The target is a metal-binding protein from Pseudomonadota, and the sequence shown may be one domain of it. The binder is a nanobody, a single antibody domain that grips mainly through three loops, CDR1, CDR2 and CDR3. Residues are numbered sequentially along each chain, not by an antibody scheme.

Target sequence: MSRQWTLLGADGQPFLSDRPGSLGGHRRSHIYGRLDCPVALRLIAKGHDLRRNRVFFLDEVSACAAGYRPCARCLPEAYKRWKADLGDMD

Starting design: QVQLQESGGGLVQAGGSLRLSCAASGNTSGIINIGWYRQAPGKERELVASIVLKSKTVYADSVKGRFTISRDNAKNTVYLQMNSLKPEDTAVYYCAARVPKGKFDDGGPYDVDMYWGQGTQVTVSS

A model of the two together, with the target as the first chain:
């Protein structure tokens, strides 16, 4: 059996993927970030809500389509661009 | 509040084409994505295609190469060009948009509202 991972798709629903996720997210706050984010890893180690509610995305486009935004701390350039794109929609 | 109005559905033979339109009105600033979902009888609603923020696009695997989503910003209208239609594309097609709730600040939790159109029926006969 080929290994598969459960990720969230662009519609915010789970699907089986042949590849692991490249980004982690928090389903309650709708924020996504790097898998190795030190803040996220520390919260997970403490048994915080992020551990139980962690989700994974293939890429940024999928995460954004699902209604998540980049973490301002571990993805600061992506967050700045996201915020600018949102403002330009005026 | 965002209002979404779909049009362009109908009956078409397999292999044919249709173009759906979704006109957005009301408080359209801050739409973070807008696109199309569909729901066939007895199935769950699924994403078909979406435009994220300004120009990034996503498609369901089942429609890639056949459907094209596009946007006319001057008209606040999103289109779904559906080519090479198959009977399995038969569904009610819904326009949907995601908009952040209120103002957000750096690093905090953020929620979105989801706005839906009324749906337009697409029926593809064999």
């Amino acid at each position: 059996m080929s290994r598969q991972w459960t990720l969230l798709g662009a519609d915010g629903q789970p699907f089986l993927s042949d590849r692991p996720g490249s980004l982690g997210g928090h389903r309650r706050s709708h924020i996504y970030g790097r898998l190795d984010c030190p803040v996220a890893l520390r919260l997970i180690a403490k048994g915080h809500d992020l551990r139980r509610n962690r989700v994974f995305f293939l890429d940024e486009v999928s995460a954004c389509a699902a209604g998540y935004r980049p973490c301002a701390r571990c993805l600061p350039e992506a967050y700045k661009r996201w915020k600018a794109d949102l403002g330009d929609m005026d | 509040q965002v209002q979404l109005q779909e049009s362009g559905g109908g009956l078409v033979q397999a292999g044919g084409s249709l173009r759906l339109s979704c006109a957005a009105s009301g408080n359209t600033s801050g739409i973070i994505n807008i696109g199309w979902y569909r729901q066939a009888p007895g199935k769950e609603r699924e994403l078909v295609a979406s435009i994220v923020l300004k120009s990034k696009t996503v498609y369901a695997d089942s429609v890639k190469g056949r459907f094209t989503i596009s946007r006319d910003n001057a008209k606040n209208t999103v289109y779904l060009q559906m080519n090479s239609l198959k009977p399995e594309d038969t569904a009610v097609y819904y326009c949907a948009a995601r908009v952040p709730k209120g103002k957000f600040d750096d690093g905090g939790p953020y929620d979105v509202d989801m706005y839906w159109g009324q749906g337009t029926q697409v029926t593809v006969s064999s």

No laboratory measurement enters here; every structure and every outcome is computed.

In the modelled starting pose, the binder's CDR2 lies along target helices: Val52 rests on Cys64 and Ala65, Leu53 on Trp82, Asp85 and Met89, and Lys54 forms a salt bridge with Asp88. In CDR3, Phe104 covers the target's Trp82 and Leu86, while the side chain of Arg98 hydrogen-bonds to the backbone of Ala65. Further along that loop, Tyr110 and Asp111 meet the target strand at His30. This design is the first incumbent, and each candidate is compared with the incumbent of its moment.

## Candidate 1: Positions 52, 53, 108 and 111

The mutations are Val52→Leu/Leu53→Ile/Gly108→Asn/Asp111→Glu. Predicted binding is greatly reduced, so the incumbent stays. In it, Val52 packs against the target's Cys64 and Ala65, Leu53 against Trp82, Asp85 and Met89, the backbone of Gly108 hydrogen-bonds to Arg69, and Asp111 hydrogen-bonds to His30. The model finds no placement it trusts for the variant. All four replacements are similar in character or modest in size, so shape may matter here, but the mutations cannot be separated.

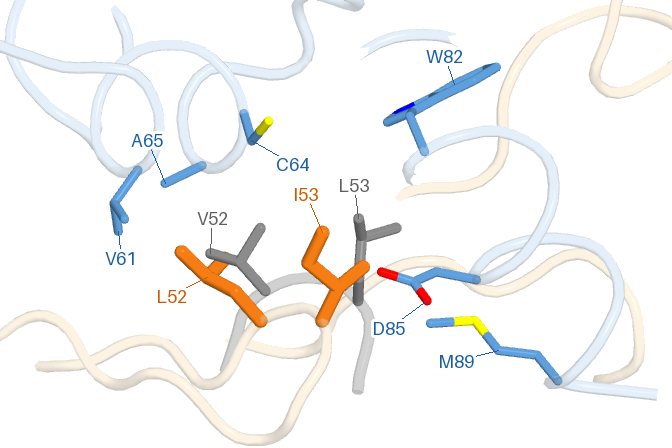
Binder mutations Val52→Leu and Leu53→Ile, laid onto the earlier pose, with the old side chains gray, the new ones orange and target residues Val61, Cys64, Ala65, Trp82, Asp85 and Met89 blue. Dashes in these pictures mark polar contacts in a single prediction; a bond that most other predictions lack is treated as absent in the text.

## Candidate 2: Positions 53, 105 and 110

Leu53→Arg/Asp105→Gly/Tyr110→Gly underperforms in silico, and the incumbent is kept. Tyr110 had packed on the target's His30, Tyr68, Arg69 and Trp82, with its backbone hydrogen-bonded to Ser29 and His30. Leu53 had covered Trp82, Asp85 and Met89; Asp105 only grazed Arg69 and Tyr79. The variant's pose is uncertain. Glycine has no side chain to replace tyrosine's aromatic packing, which probably contributes to the loss.

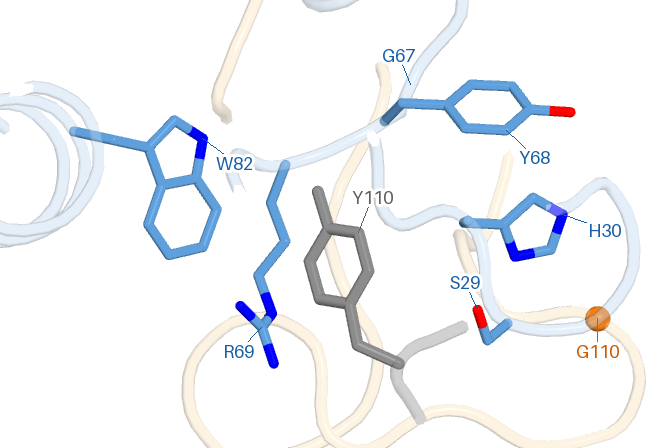
Binder mutation Tyr110→Gly, laid onto the earlier pose, beside target residues Ser29, His30, Gly67, Tyr68, Arg69 and Trp82.

## Candidate 3: Positions 30 and 106

With Gly30→Glu/Asp106→Asn, the design is much less likely to bind, by the model, and the incumbent remains. Both original residues were marginal: Gly30 brushed the target's Leu86, and Asp106 brushed Arg69 and Tyr79. No reliable arrangement emerges for the variant. One possible reason is charge, since Glu30 brings a negative charge towards a target segment that carries Asp85, Asp88 and Asp90.

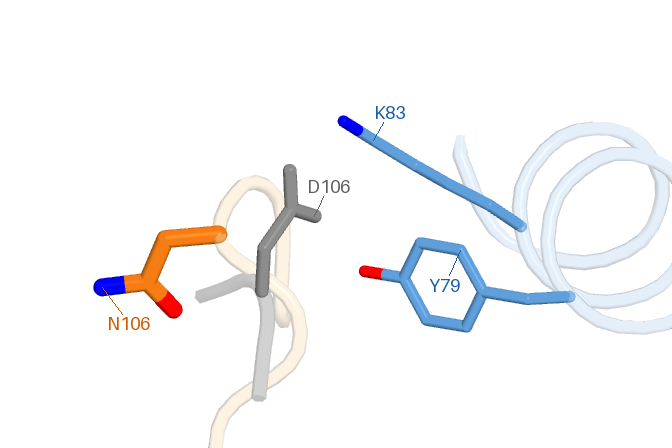
Binder mutation Asp106→Asn near target residues Tyr79 and Lys83.

## Candidate 4: Positions 56, 105, 106 and 107

Lys56→Thr/Asp105→Tyr/Asp106→Ile/Gly107→Ile brings reduced predicted binding; the incumbent is unchanged. Lys56 had packed on the target's Val61. Asp105 and Asp106 sat lightly against Arg69 and Tyr79, and Gly107 against Ile31 and Arg69. The new contacts cannot be read with confidence. Removing two acids near the basic Arg69 may be unfavorable, though the other mutations could matter as much.

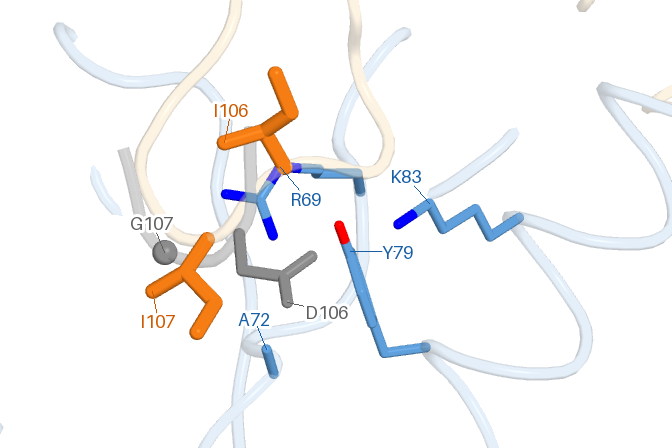
Binder mutations Asp106→Ile and Gly107→Ile, laid onto the earlier pose, near target residues Arg69, Ala72, Tyr79 and Lys83.

## Candidate 5: Positions 58, 107 and 111

Val58→Ser/Gly107→Leu/Asp111→Tyr also underperforms the incumbent in silico, so nothing is carried forward. Val58 had packed on the target's Ala10 and Ala65, Gly107 had lightly touched Ile31 and Arg69, and Asp111 had hydrogen-bonded to His30. The variant has no dependable pose. Serine is smaller and more polar than valine, a likely poorer match for the alanines, but its share of the loss is unknown.

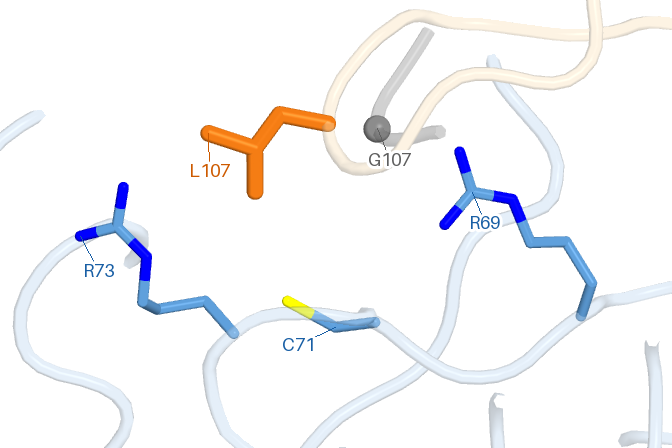
Binder mutation Gly107→Leu near target residues Arg69, Cys71 and Arg73.

## Candidate 6: Positions 29 and 110

Ser29→Arg/Tyr110→Phe far outperforms the incumbent in silico and becomes the new one. Ser29 had merely grazed the target's Met89 and Asp90; the side chain of Arg29 hydrogen-bonds to the backbone of both and packs on Asp90, where opposite charges plausibly help. Phe110 keeps its backbone hydrogen bonds to Ser29 and His30 and its packing on Tyr68, Arg69 and Trp82, while exchanging packing on His30 for Gly67. Binder Tyr37 also gains packing on Asp11. The gain belongs to the pair.

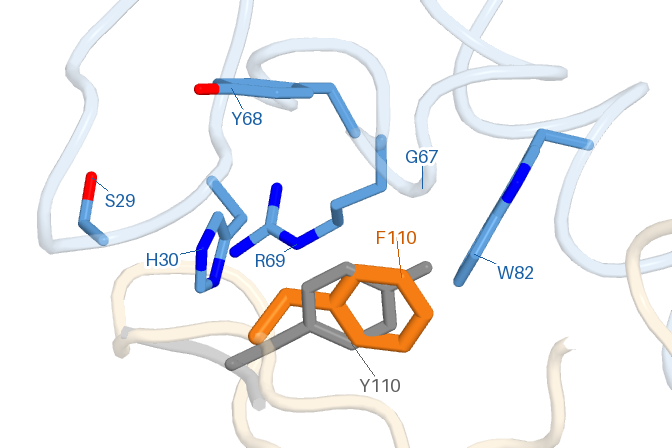
Binder mutation Tyr110→Phe beside target residues Ser29, His30, Gly67, Tyr68, Arg69 and Trp82.

## Candidate 7: Positions 29, 33, 56 and 104

Arg29→Tyr/Asn33→Pro/Lys56→Asn/Phe104→Ser leaves predicted binding much reduced, and the incumbent holds. Its Arg29 engaged the target's Met89 and Asp90, the side chain of Asn33 hydrogen-bonded to the backbone of Ala65, Lys56 packed on Val61, and Phe104 on Trp82 and Leu86. The model cannot place the variant securely. Small, polar Ser104 probably cannot replace phenylalanine's packing, though any of the mutations may contribute.

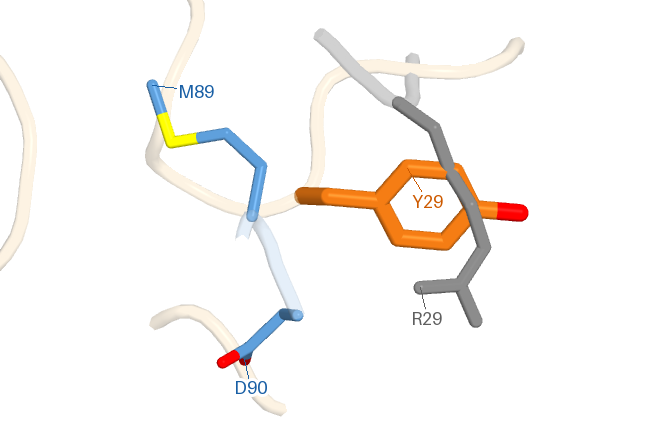
Binder mutation Arg29→Tyr, laid onto the earlier pose, near target residues Met89 and Asp90.

## Candidate 8: Positions 58, 108 and 112

Val58→Ile/Gly108→Tyr/Val112→Thr is more likely to bind than the incumbent, by the model, and replaces it. Ile58 keeps the contact with the target's Ala10 and adds Val61, consistent with a larger nonpolar side chain. Tyr108 gives up a backbone hydrogen bond to Arg69 but packs on Ser29 and Ile31; Thr112, like Val112, only skims Gly67. Elsewhere, Arg98 reaches Gly67 and Asp105 forms a salt bridge with Lys83. In exchange, Arg29 loses its hydrogen bond to Asp90, Asn33 its bond to Ala65, and Tyr37 its packing on Asp11.

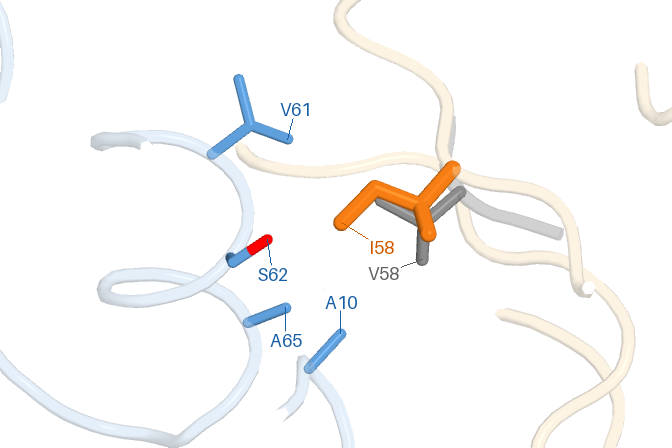
Binder mutation Val58→Ile near target residues Ala10, Val61, Ser62 and Ala65.

## Candidate 9: Positions 34 and 105

For Ile34→Leu/Asp105→Leu, predicted binding is reduced, and the incumbent stays in place. Position 34 has no steady target contact before or after. Asp105 gives up its salt bridge with the target's Lys83, and Leu105 packs on Leu86 instead. Asn33 regains its hydrogen bond to the backbone of Ala65, and Lys54 packs on Asp88. The lost charge pairing may outweigh these gains, but the contacts do not settle it.

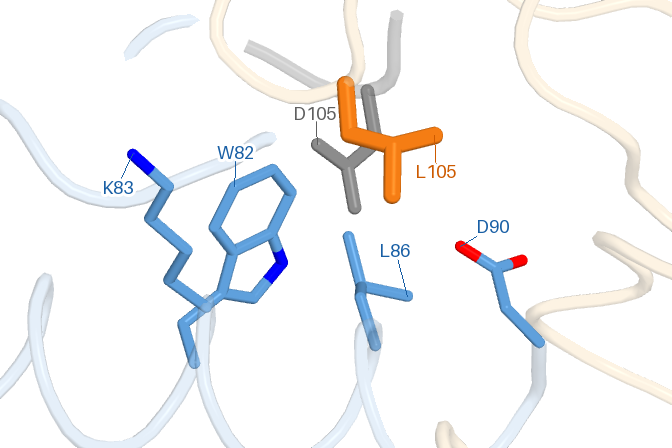
Binder mutation Asp105→Leu near target residues Trp82, Lys83, Leu86 and Asp90.

## Candidate 10: Positions 33, 105, 106 and 110

Asn33→Val/Asp105→Ile/Asp106→Met/Phe110→Asp underperforms in silico by a wide margin; the incumbent is retained. There, Asn33 packs on the target's Ala65, Asp105 pairs with Lys83, Asp106 lightly meets Arg69, and Phe110 packs on Gly67, Tyr68, Arg69 and Trp82. The variant yields no trustworthy interface. A charged aspartate likely suits the aromatic surroundings of position 110 poorly, although four mutations are mixed together.

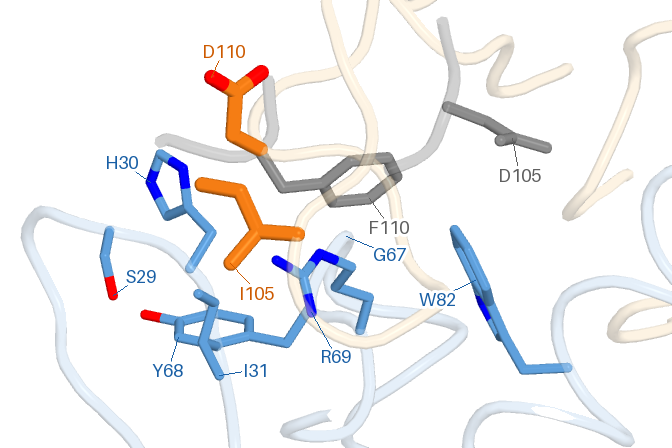
Binder mutations Asp105→Ile and Phe110→Asp, laid onto the earlier pose, near target residues Ser29, His30, Ile31, Gly67, Tyr68, Arg69 and Trp82.

## Candidate 11: Positions 33, 56, 100 and 103

Asn33→Ala/Lys56→Arg/Pro100→Arg/Lys103→Arg improves predicted binding and becomes the incumbent. Ala33 still packs on the target's Ala65. Arg56 stays on Val61 and forms a salt bridge with Asp85, despite lying near the like-charged Arg81. Arg100 packs on Leu86 and pairs with Asp90, whereas position 103 has no steady contact either way. Added positive charge facing these acids plausibly helps. Tyr37 now hydrogen-bonds to the backbone of Asp11 and packs on it, and Leu53 gains Met89. Ile58 leaves Ala10, Arg98 leaves Gly67, and Asp105 loses Lys83.

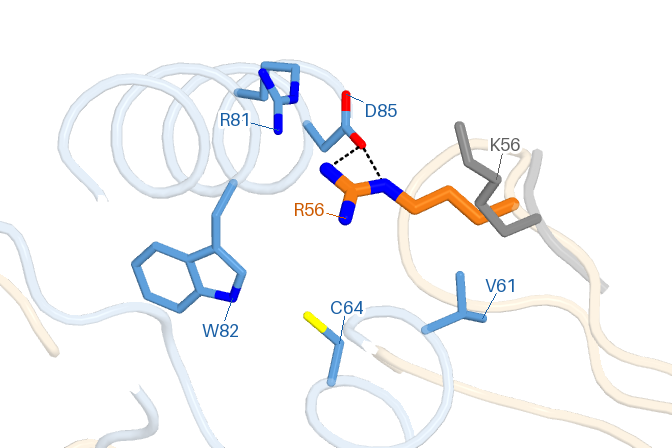
Binder mutation Lys56→Arg near target residues Val61, Cys64, Arg81, Trp82 and Asp85.

## Candidate 12: Positions 57, 104 and 112

Thr57→Tyr/Phe104→Ala/Thr112→Val is much less likely to bind, by the model, so the incumbent is not replaced. Phe104 now packs on the target's Arg69, Tyr79 and Trp82; Thr57 and Thr112 have only slight contact with Val61 and Gly67. The variant's position remains unresolved. Alanine lacks the aromatic surface of phenylalanine, a plausible but unisolated cause.

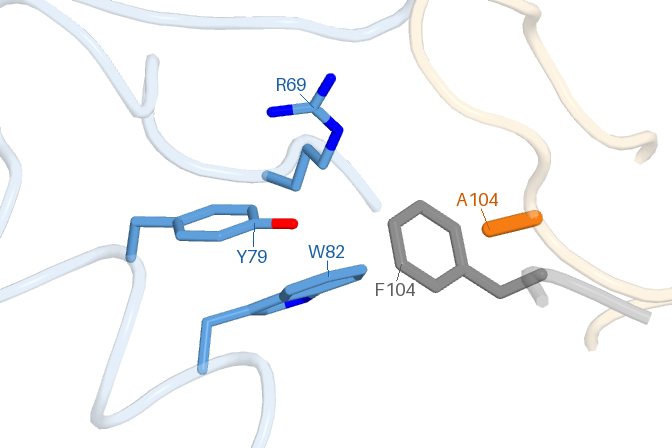
Binder mutation Phe104→Ala near target residues Arg69, Tyr79 and Trp82.

## Candidate 13: Positions 98 and 111

Arg98→Phe/Asp111→Asn gives greatly reduced predicted binding, leaving the incumbent as it was. The side chain of Arg98 hydrogen-bonds to the backbone of the target's Asp11 and Ala65 and packs on Ala66, while Asp111 hydrogen-bonds to His30. No firm pose replaces these contacts. Phenylalanine's side chain cannot form Arg98's hydrogen bonds, which may explain part of the loss.

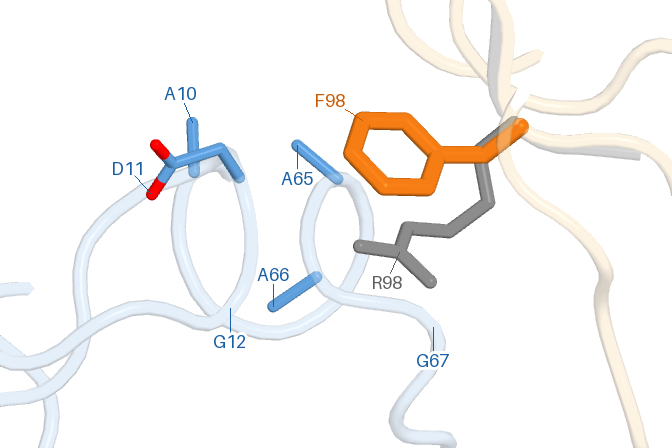
Binder mutation Arg98→Phe, laid onto the earlier pose, near target residues Ala10, Asp11, Gly12, Ala65, Ala66 and Gly67.

## Candidate 14: Positions 32, 54, 98 and 111

Ile32→Trp/Lys54→His/Arg98→Met/Asp111→Lys falls far short of the incumbent in silico, and that design continues. Ile32 makes light contact with the target's Cys64, Gly67, Leu86 and Met89; Lys54 packs on Asp85 and pairs with Asp88. Arg98 and Asp111 hold the hydrogen bonds just described. The variant's interface is not resolved. Lys111 reverses the charge beside His30, a possible penalty among several.

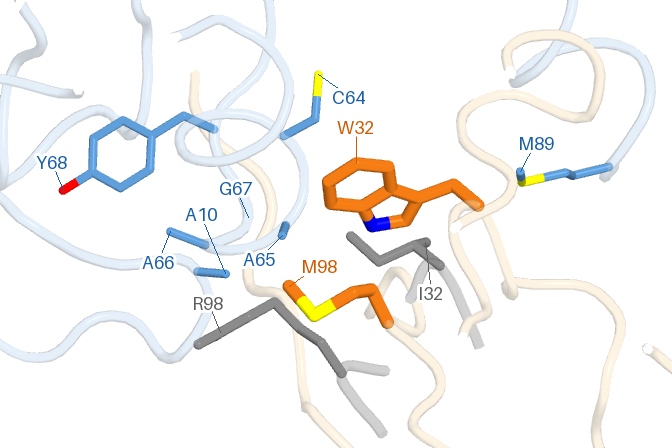
Binder mutations Ile32→Trp and Arg98→Met near target residues Ala10, Cys64, Ala65, Ala66, Gly67, Tyr68 and Met89.

## Candidate 15: Positions 52, 58, 104 and 109

Val52→Asn/Ile58→Thr/Phe104→Ser/Pro109→Gln makes predicted binding much weaker, and the incumbent persists. Val52 packs on the target's Val61, Cys64 and Ala65, Ile58 on Val61, and Phe104 on Arg69, Tyr79 and Trp82; Pro109 slightly touches Ser29. The model offers no secure alternative. Each mutation brings in a polar side chain, probably a poor exchange where the neighbors are largely nonpolar.

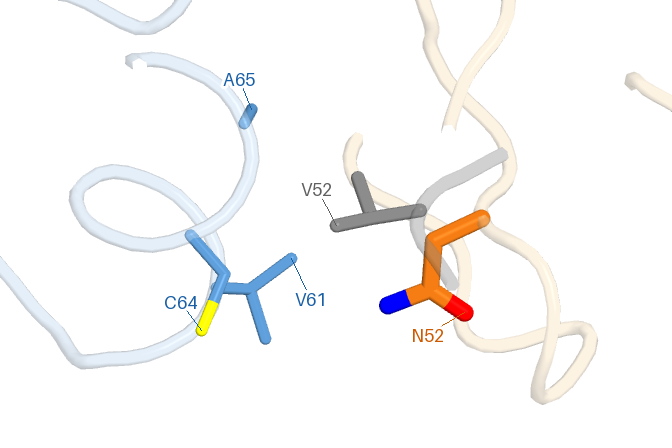
Binder mutation Val52→Asn, laid onto the earlier pose, near target residues Val61, Cys64 and Ala65.

## Candidate 16: Positions 32, 56, 104 and 107

Ile32→Val/Arg56→Ala/Phe104→Tyr/Gly107→Asp is far less likely to bind, by the model; the incumbent keeps its place. Arg56 packs on the target's Val61 and pairs with Asp85, Phe104 covers Arg69, Tyr79 and Trp82, Ile32 has only light contacts, and Gly107 has none that is steady. The variant's pose is unclear. Ala56 cannot form the salt bridge, which may matter, but the effect of Tyr104 is not isolated.

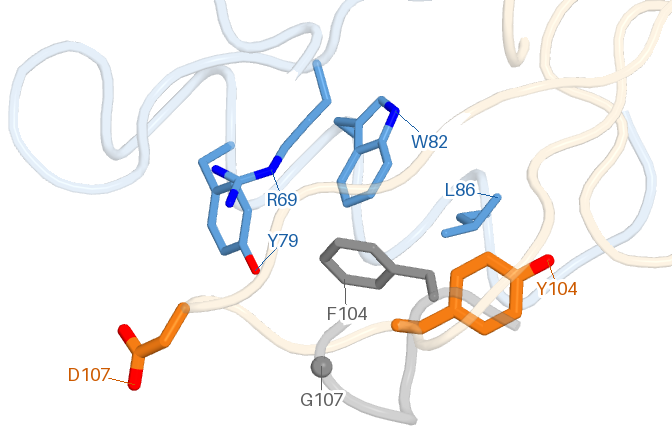
Binder mutations Phe104→Tyr and Gly107→Asp near target residues Arg69, Tyr79, Trp82 and Leu86.

## Candidate 17: Positions 109 and 114

Pro109→Leu/Met114→Lys underperforms in silico, and the incumbent stands. Leu109 packs on the target's Ser29 more firmly than Pro109 did, but Lys114 only skims Asp11, on which Met114 packs. Ile32 gains Leu86, Arg98 gains Gly67, and the backbone of Gly107 hydrogen-bonds to Arg69. Against that, Tyr37 and Arg98 lose hydrogen bonds to the backbone of Asp11, and Arg100 loses its salt bridge with Asp90. These losses plausibly outweigh the gains.

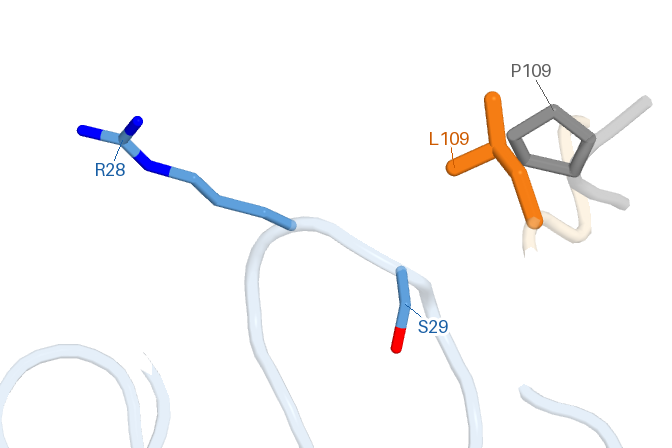
Binder mutation Pro109→Leu near target residues Arg28 and Ser29.

## Candidate 18: Positions 52 and 111

Val52→Tyr/Asp111→Thr sharply reduces predicted binding, so the incumbent is again retained. Val52 packs on the target's Val61, Cys64 and Ala65, and Asp111 hydrogen-bonds to His30. Neither contact can be traced reliably in the variant. Tyrosine is much larger than valine and may not fit the same surface, though Thr111 also removes a charge.

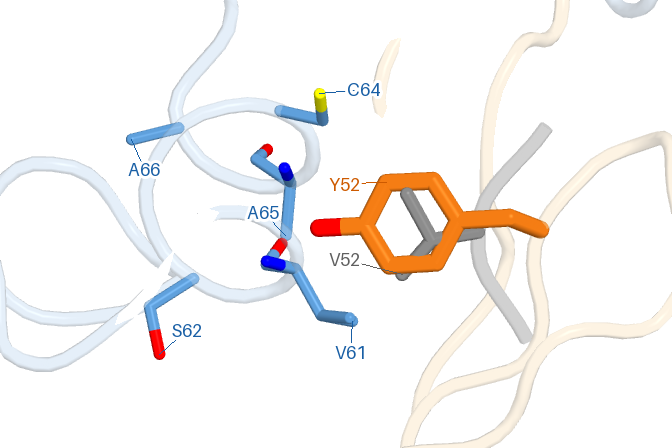
Binder mutation Val52→Tyr, laid onto the earlier pose, near target residues Val61, Ser62, Cys64, Ala65 and Ala66.

## The best design

Candidate 11 is the overall best, and its predicted binding is far better than that of the starting design. It combines Ser29→Arg/Asn33→Ala/Lys56→Arg/Val58→Ile/Pro100→Arg/Lys103→Arg/Gly108→Tyr/Tyr110→Phe/Val112→Thr.

Final design: QVQLQESGGGLVQAGGSLRLSCAASGNTRGIIAIGWYRQAPGKERELVASIVLKSRTIYADSVKGRFTISRDNAKNTVYLQMNSLKPEDTAVYYCAARVRKGRFDDGYPFDTDMYWGQGTQVTVSS

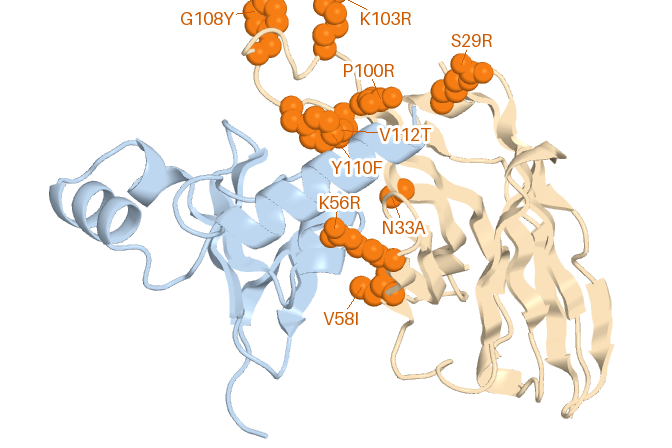
The whole final complex, with the target pale blue, the binder pale orange and the side chains that differ from the start shown as orange spheres.

## What this target wants from a binder

The predictions favor compact, nonpolar side chains in CDR2 against the target's Val61, Cys64 and Ala65: valine at 52 and isoleucine at 58. Leucine at 53 suits the surface around Trp82 and Met89. Beside them, positive charge is favored, with Lys54 and Arg56 facing Asp88 and Asp85, and Arg100 facing Asp90. Arg29 arrived with a large gain, but it has no listed contact in the final pose, so its lasting role is uncertain.

In CDR3, the predictions favor phenylalanine at 104 and 110, near Trp82, and retaining Arg98 and Asp111 for their hydrogen bonds. Every design that altered 52, 53, 98, 104 or 111 fared worse, but always with other mutations, so these are cautions rather than isolated effects. It seems prudent to avoid polar replacements at 52, 58 and 104, loss of the aromatic ring at 110, and acids facing the Asp85 to Asp90 stretch.